# Side-chain swaps in a minibinder against a YdcH family protein

The target is a YdcH family protein from an uncultured Celeribacter species.

Target sequence: MSNTPHQLIADFPEFADAIAARKLDDARFSSVLNDYNLVNEQVHLAESDMQPMEDLALNALRKTRMSLKDELYRMLTEPA

Starting minibinder: EEEEEEELLEELAQENSEDARIIKAILKLTKKPSPRAFRKLFRFLRKMYRQNKKQGNPGAVRLILRVYRQVLRDFRRYLARRRRRRRRQ

Structure prediction before any mutation:
């Protein structure tokens, strides 16, 4: 277990049970969630250490994180 | 893009053979992409950055940041390919 696994749940606490269930039984959701977690981890790490030289790259990662979060939100709110 | 990685590797190999071996291994992982591989790449690049910045090696820091930017481009392309594959599936 890592120090960052609950980041999506922090934004969407009302979906905690749905997130846990779909991780197990929805391969597409699990794949997008894994991508979100990886990008989110890199954004947090880069913000602390590599910021002065990577502003453009960090902004691109933040946009990717937002896109993945939006995709996850749609999956959680749309009928299966 | 693959040509750009090969050019970067050749430049690095001429400057520092140990760093070139490490970075070559890092860039090879982008050719067999997986979430685990990218996590390892980013963790290792950050470690190299911290060590060389602490030691006052500005040339090495600059080089590591160039590699980091390339890996980020590869990572974003990888994520885009996964999104396209998910739509086809």
């Amino acid at each position: 277990m890592s120090n960052t696994p609950h980041q999506l749940i922090a934004d969407f606490p009302e979906f905690a049970d749905a997130i846990a269930a779909r991780k197990l039984d929805d391969a597409r959701f699990s794949s997008v969630l894994n991508d979100y977690n990886l990008v989110n981890e890199q954004v947090h790490l880069a913000e602390s250490d590599m910021q002065p030289m990577e502003d453009l790259a960090l902004n691109a990662l933040r946009k990717t994180r937002m896109s993945l979060k939006d995709e996850l939100y749609r999956m959680l709110t749309e009928p299966a | 893009e693959e040509e750009e990685e090969e050019e970067l590797l050749e430049e690095l190999a001429q400057e520092n053979s140990e760093d070139a071996r490490i970075i070559k291994a890092i860039l090879k992982l982008t050719k067999k992409p997986s979430p685990r591989a990218f996590r390892k790449l980013f963790r290792f690049l950050r470690k190299m950055y911290r060590q060389n910045k602490k030691q006052g090696n500005p040339g090495a820091v600059r080089l590591i940041l160039r590699v980091y930017r390339q890996v980020l481009r590869d990572f974003r392309r990888y994520l885009a390919r996964r999104r396209r594959r998910r739509r086809r599936q």

All structures and effects described here come from computational prediction, and real binding may differ.

## Around the target's central loop

The first mutant carried L65→K, in the binder's fourth helix, and the modelled interface improved. The leucine had rested against target M53, whereas the lysine only grazed P52 and M53. These contacts do not explain the gain, though a charged side chain may suit a partly exposed position. This became the working design, the best so far and the basis for further swaps.

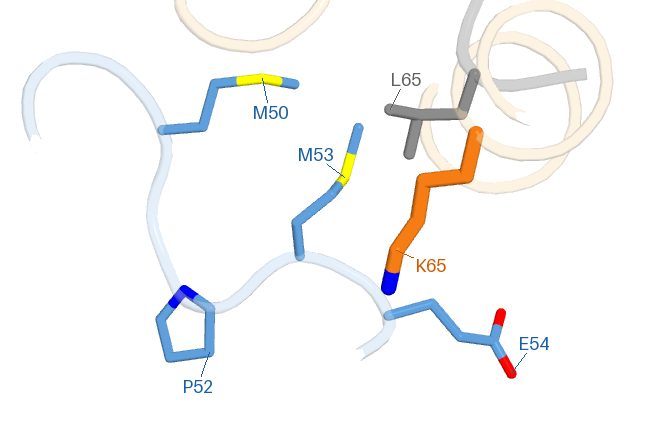
L65→K beside target M50, P52, M53 and E54, with the old side chain gray, the new one orange and target residues blue. Here and below, any dashes link polar atoms that lie close in one sampled model; a bond that most other predictions lack is treated as absent in the text.

R69→S, one turn along the helix, was predicted to be deleterious. The arginine had formed a salt bridge with target E54 and lain against A57, which the short serine scarcely reached. Binder Y68 and L72 also lost their packing on target M53 and L61. In this pose, serine apparently offered nothing to replace the charge pair.

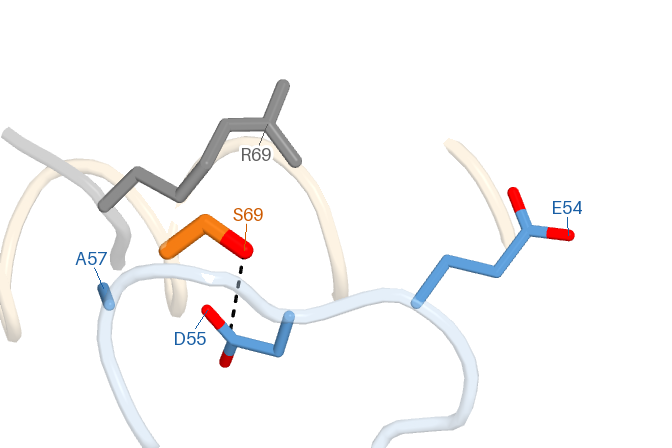
R69→S near target E54, D55 and A57.

With R46→K in the third helix and R82→S in the fourth, the modelled interface deteriorated sharply. R46 had hydrogen-bonded to target Q42, packed against L45 and M50, and paired with D49. Lysine kept the charge but held only the L45 contact. S82 gave up the arginine's hydrogen bond to target S31 and salt bridge to D35. Both ends of the interface lost polar contacts, so neither swap can be blamed alone.

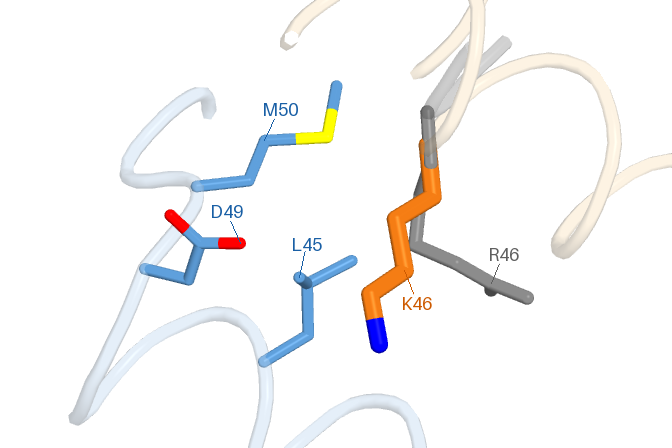
R46→K near target L45, D49 and M50, with the old binder laid onto the new pose.

The next mutant combined K53→L, in the third helix, with K65→E, and was predicted to be beneficial. Binder K53 had no steady partner, and leucine merely brushed target Q51. E65 dropped even the lysine's light contacts. Elsewhere, binder L79 settled against target V39 while L72 left L61. The contacts give no clear reason for the gain, but both swaps entered the working design.

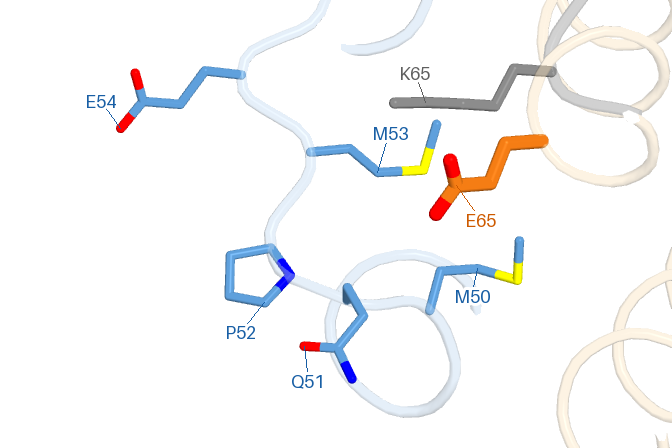
K65→E beside the target stretch from M50 to E54.

## Where the helices meet

Pairing L72→A with R85→E, both in the fourth helix, made the modelled interface deteriorate. L72 had packed on target A57, and the alanine met L61 instead. Binder F75 lost target L38, and R76 lost A60 and L61, although new contacts formed elsewhere. Position 85 had no steady partner in either form, so disturbed packing around the smaller residue 72 is a plausible, though unproven, cause.

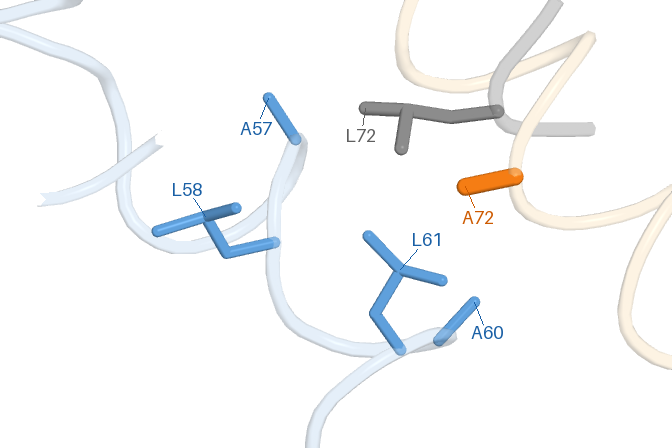
L72→A facing target A57, L58, A60 and L61.

F42→Y, in the third helix, was predicted to be strongly deleterious. The phenylalanine had lain against target Q42, and the mutant could not be placed on the target with confidence. Tyrosine adds only a hydroxyl, which suggests that this site lacks either room for it or a hydrogen-bond partner.

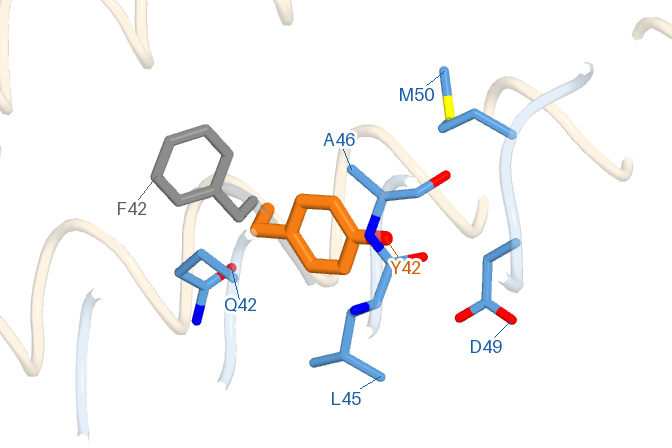
F42→Y near target Q42, L45, A46, D49 and M50, with the mutant laid onto the earlier pose.

R69→D together with R76→H also caused a large deterioration, leaving no reliable model of the complex. In the working design, R69 now paired with target D55, and R76 stretched over A60 and L61. Aspartate would put like charges together, while histidine would replace a long, flexible chain with a rigid ring. Either could have contributed.

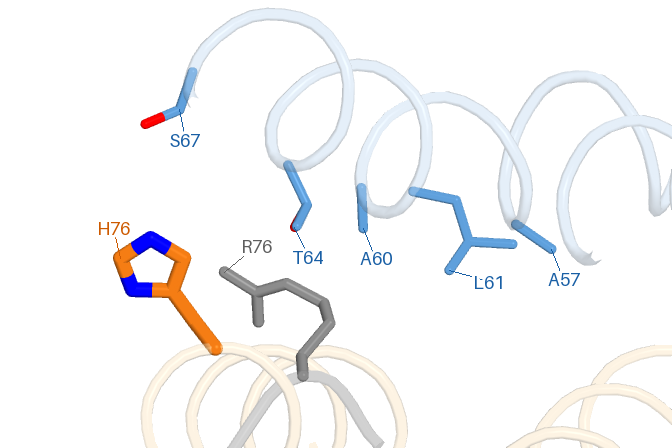
R76→H near target A57, A60, L61, T64 and S67.

## Arginines and aromatics across the binding face

A mutant with R39→A in the third helix and R87→N near the C-terminus was predicted to be deleterious. R39 had made a salt bridge with target E41, whereas alanine only skimmed Q42. N87 gained a hydrogen bond to target R28 where the arginine had no steady contact. That peripheral bond seemingly did not make up for the lost charge pair.

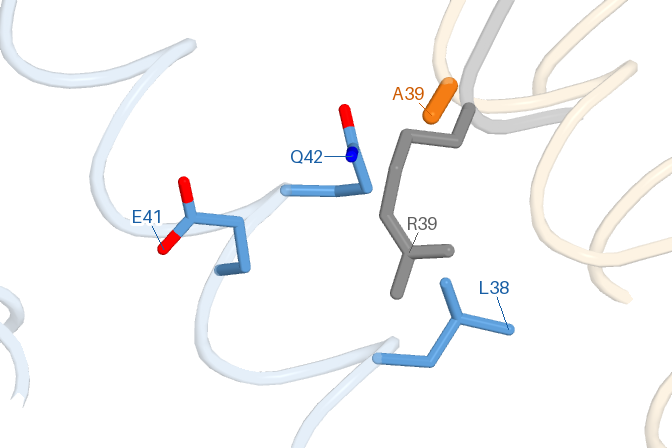
R39→A beside target L38, E41 and Q42.

The modelled interface deteriorated greatly under R39→K and R46→F, and no dependable pose emerged. Lysine could in principle still pair with target E41. Phenylalanine, however, could neither bridge to D49 nor hydrogen-bond to Q42 as R46 had done. Position 46 is therefore the likelier culprit, although the swaps were not tested separately.

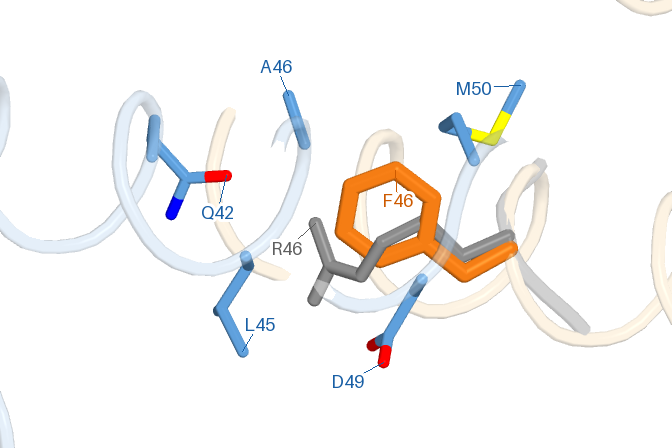
R46→F near target Q42, L45, A46, D49 and M50, with the mutant laid onto the earlier pose.

F75→K with R76→E was predicted to be deleterious. F75 had covered a hydrophobic patch formed by target L38, V39 and L61, with R76 alongside on A60 and L61. Neither replacement made steady contact, and the binder adopted a different pose. Burying short-range charged groups against such a patch would cost them their hydration, which may explain the move.

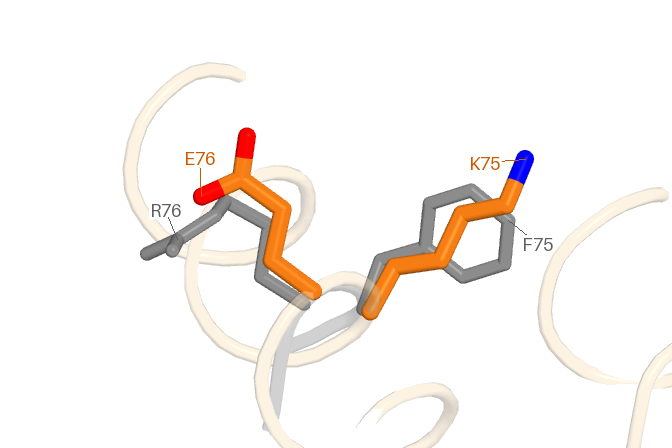
F75→K and R76→E, with the old binder laid onto the new pose and no target residue close enough to be drawn.

R76→V on its own was predicted to be neutral. Valine packed on target A60 and L61 just as arginine had, while binder R83 exchanged a hydrogen bond to S67 for packing on L68. This suggests that R76 served mainly through its hydrocarbon stem and that its charge was dispensable. The working design kept the arginine.

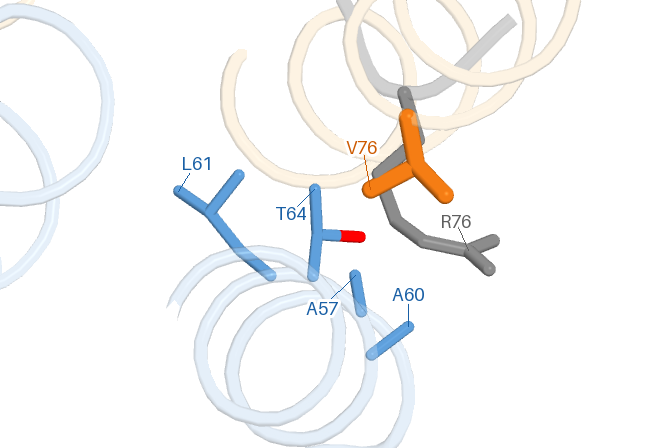
R76→V against target A57, A60, L61 and T64.

When R39→A was combined with Y68→R, in the fourth helix, the modelled interface deteriorated. Y68 had packed on target M50, whereas the arginine hydrogen-bonded to Q42 and to the backbone of Q51 and P52. The pose shifted, the bridge to target E41 was gone, and binder R46 lost its hydrogen bond to Q42 and its packing on D49. New hydrogen bonds thus did not ensure a better design when established contacts gave way.

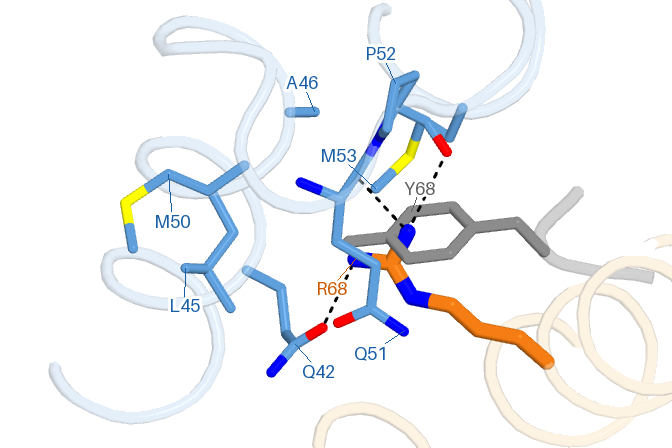
Y68→R among target Q42, L45, A46 and M50 to M53.

## Along the binder's third and fourth helices

R69→S returned alongside L79→I, and the pair was predicted to be beneficial. S69 hydrogen-bonded to target D55 in place of the arginine's salt bridge. I79 kept the leucine's packing on target V39 but left D35. Binder L72 gained target L58 and R83 gained L68, while R46 and R82 each lost a hydrogen bond.

The earlier, deleterious S69 had found no such polar partner. Its new bond and the adjusted hydrophobic packing may both have helped, but the background had also changed, so neither swap earns sole credit. Both joined the working design.

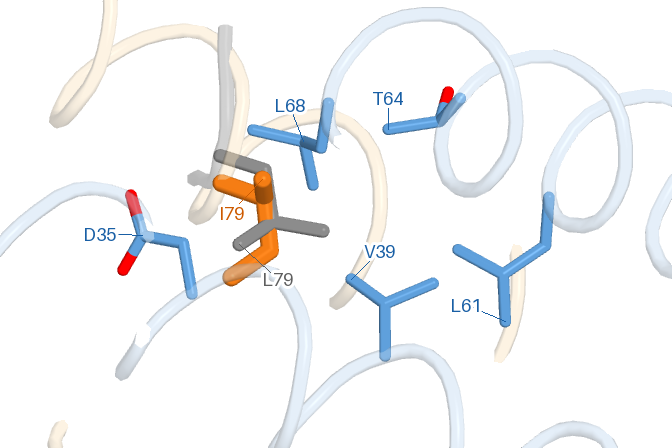
L79→I near target D35, V39, L61, T64 and L68.

P35→N, in the third helix, and L72→K were together predicted to be highly deleterious. P35 had rested on target L38, and L72 on A57 and L58. The mutant gave no trustworthy pose to inspect, but both swaps put polar groups where nonpolar surfaces had met, and burying the lysine's charge would probably be costly.

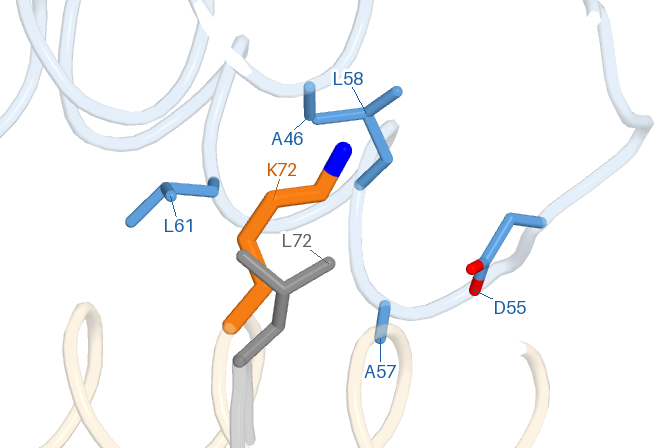
L72→K near target A46, D55, A57, L58 and L61, with the mutant laid onto the earlier pose.

A steep deterioration also followed F42→W with L72→F, and the binder's placement became uncertain. Both swaps enlarged side chains already in contact, F42 with target Q42 and L72 with A57 and L58. Crowding at either site is a reasonable inference: staying hydrophobic was not enough.

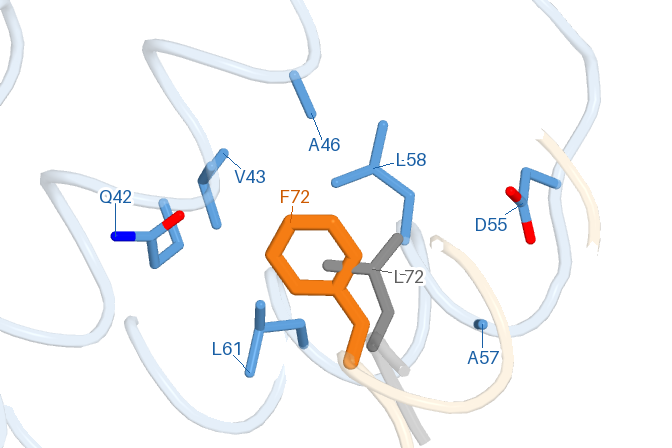
L72→F near target Q42, V43, A46, D55, A57, L58 and L61, with the mutant laid onto the earlier pose.

E65→D with R86→L left the modelled interface essentially unchanged. Both acids at position 65 only brushed the target's loop. R86 had hydrogen-bonded to target R28 and S31, packed on S31 and V32, and paired with D35, whereas leucine just grazed S31. Binder R50 gained a salt bridge to target D49, which may have compensated, or the contacts at the helix end may have been worth less than they appeared. Neither swap was kept.

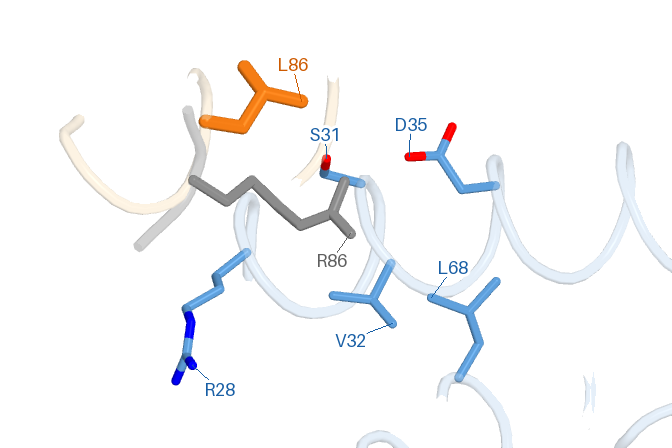
R86→L near target R28, S31, V32, D35 and L68.

The mutant bearing F42→L and R46→G was predicted to be severely deleterious, with no convincing complex. Leucine removed the ring that lay on target Q42. Glycine removed the whole side chain that had spanned L45, D49 and M50, and it also tends to destabilize helices. The two effects cannot be separated.

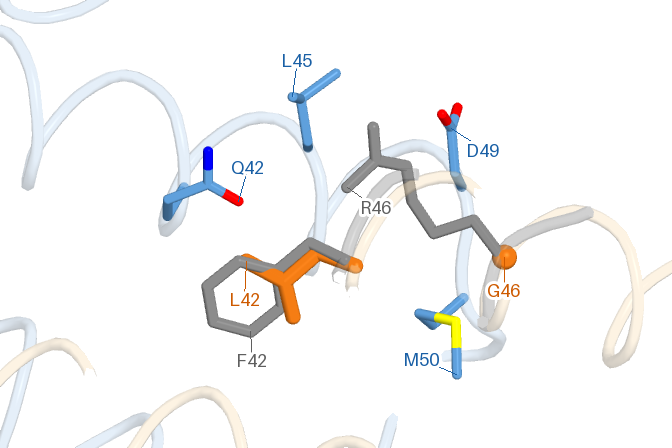
R46→G and F42→L near target Q42, L45, D49 and M50, with the mutant laid onto the earlier pose.

## The whole interface

The best design carried K53→L, L65→E, R69→S and L79→I. Its modelled interface was confident and greatly improved over that of the starting minibinder.

Best design: EEEEEEELLEELAQENSEDARIIKAILKLTKKPSPRAFRKLFRFLRKMYRQNLKQGNPGAVRLIERVYSQVLRDFRRYIARRRRRRRRQ

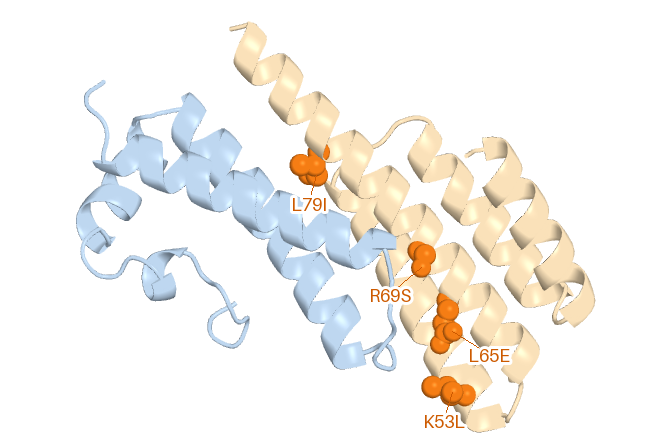
The whole final complex, with the target pale blue, the binder pale orange and side chains that differ from the start as orange spheres.

## What this target wants from a binder

The predictions favor a closely fitted hydrophobic strip on the binder's fourth helix: leucine at 72 against target A57 and L58, phenylalanine at 75 over L38, V39 and L61, and an aliphatic residue such as isoleucine at 79 on V39. Position 76 appears to need nonpolar surface for target A60 and L61, which arginine or valine can supply. Binder Y49 and Y68 cover target M50.

On the third helix, they favor phenylalanine at 42 against target Q42, arginine at 46 to combine packing with a bridge to D49, and arginine at 39 opposite E41. Every mutant altering these positions fared worse, though only F42→Y was tested alone.

The edges look more adaptable. Binder position 65 suits a charged residue, and 69 can be serine when it reaches target D55. Binder R82 and R86 pair with target D35, and R83 with E71, although R86 appears replaceable.

The predictions argue against resizing residues 42 and 72, placing lysine in the hydrophobic strip, setting an acid opposite target D55, and trading established packing or salt bridges for new hydrogen bonds without checking the rest of the interface.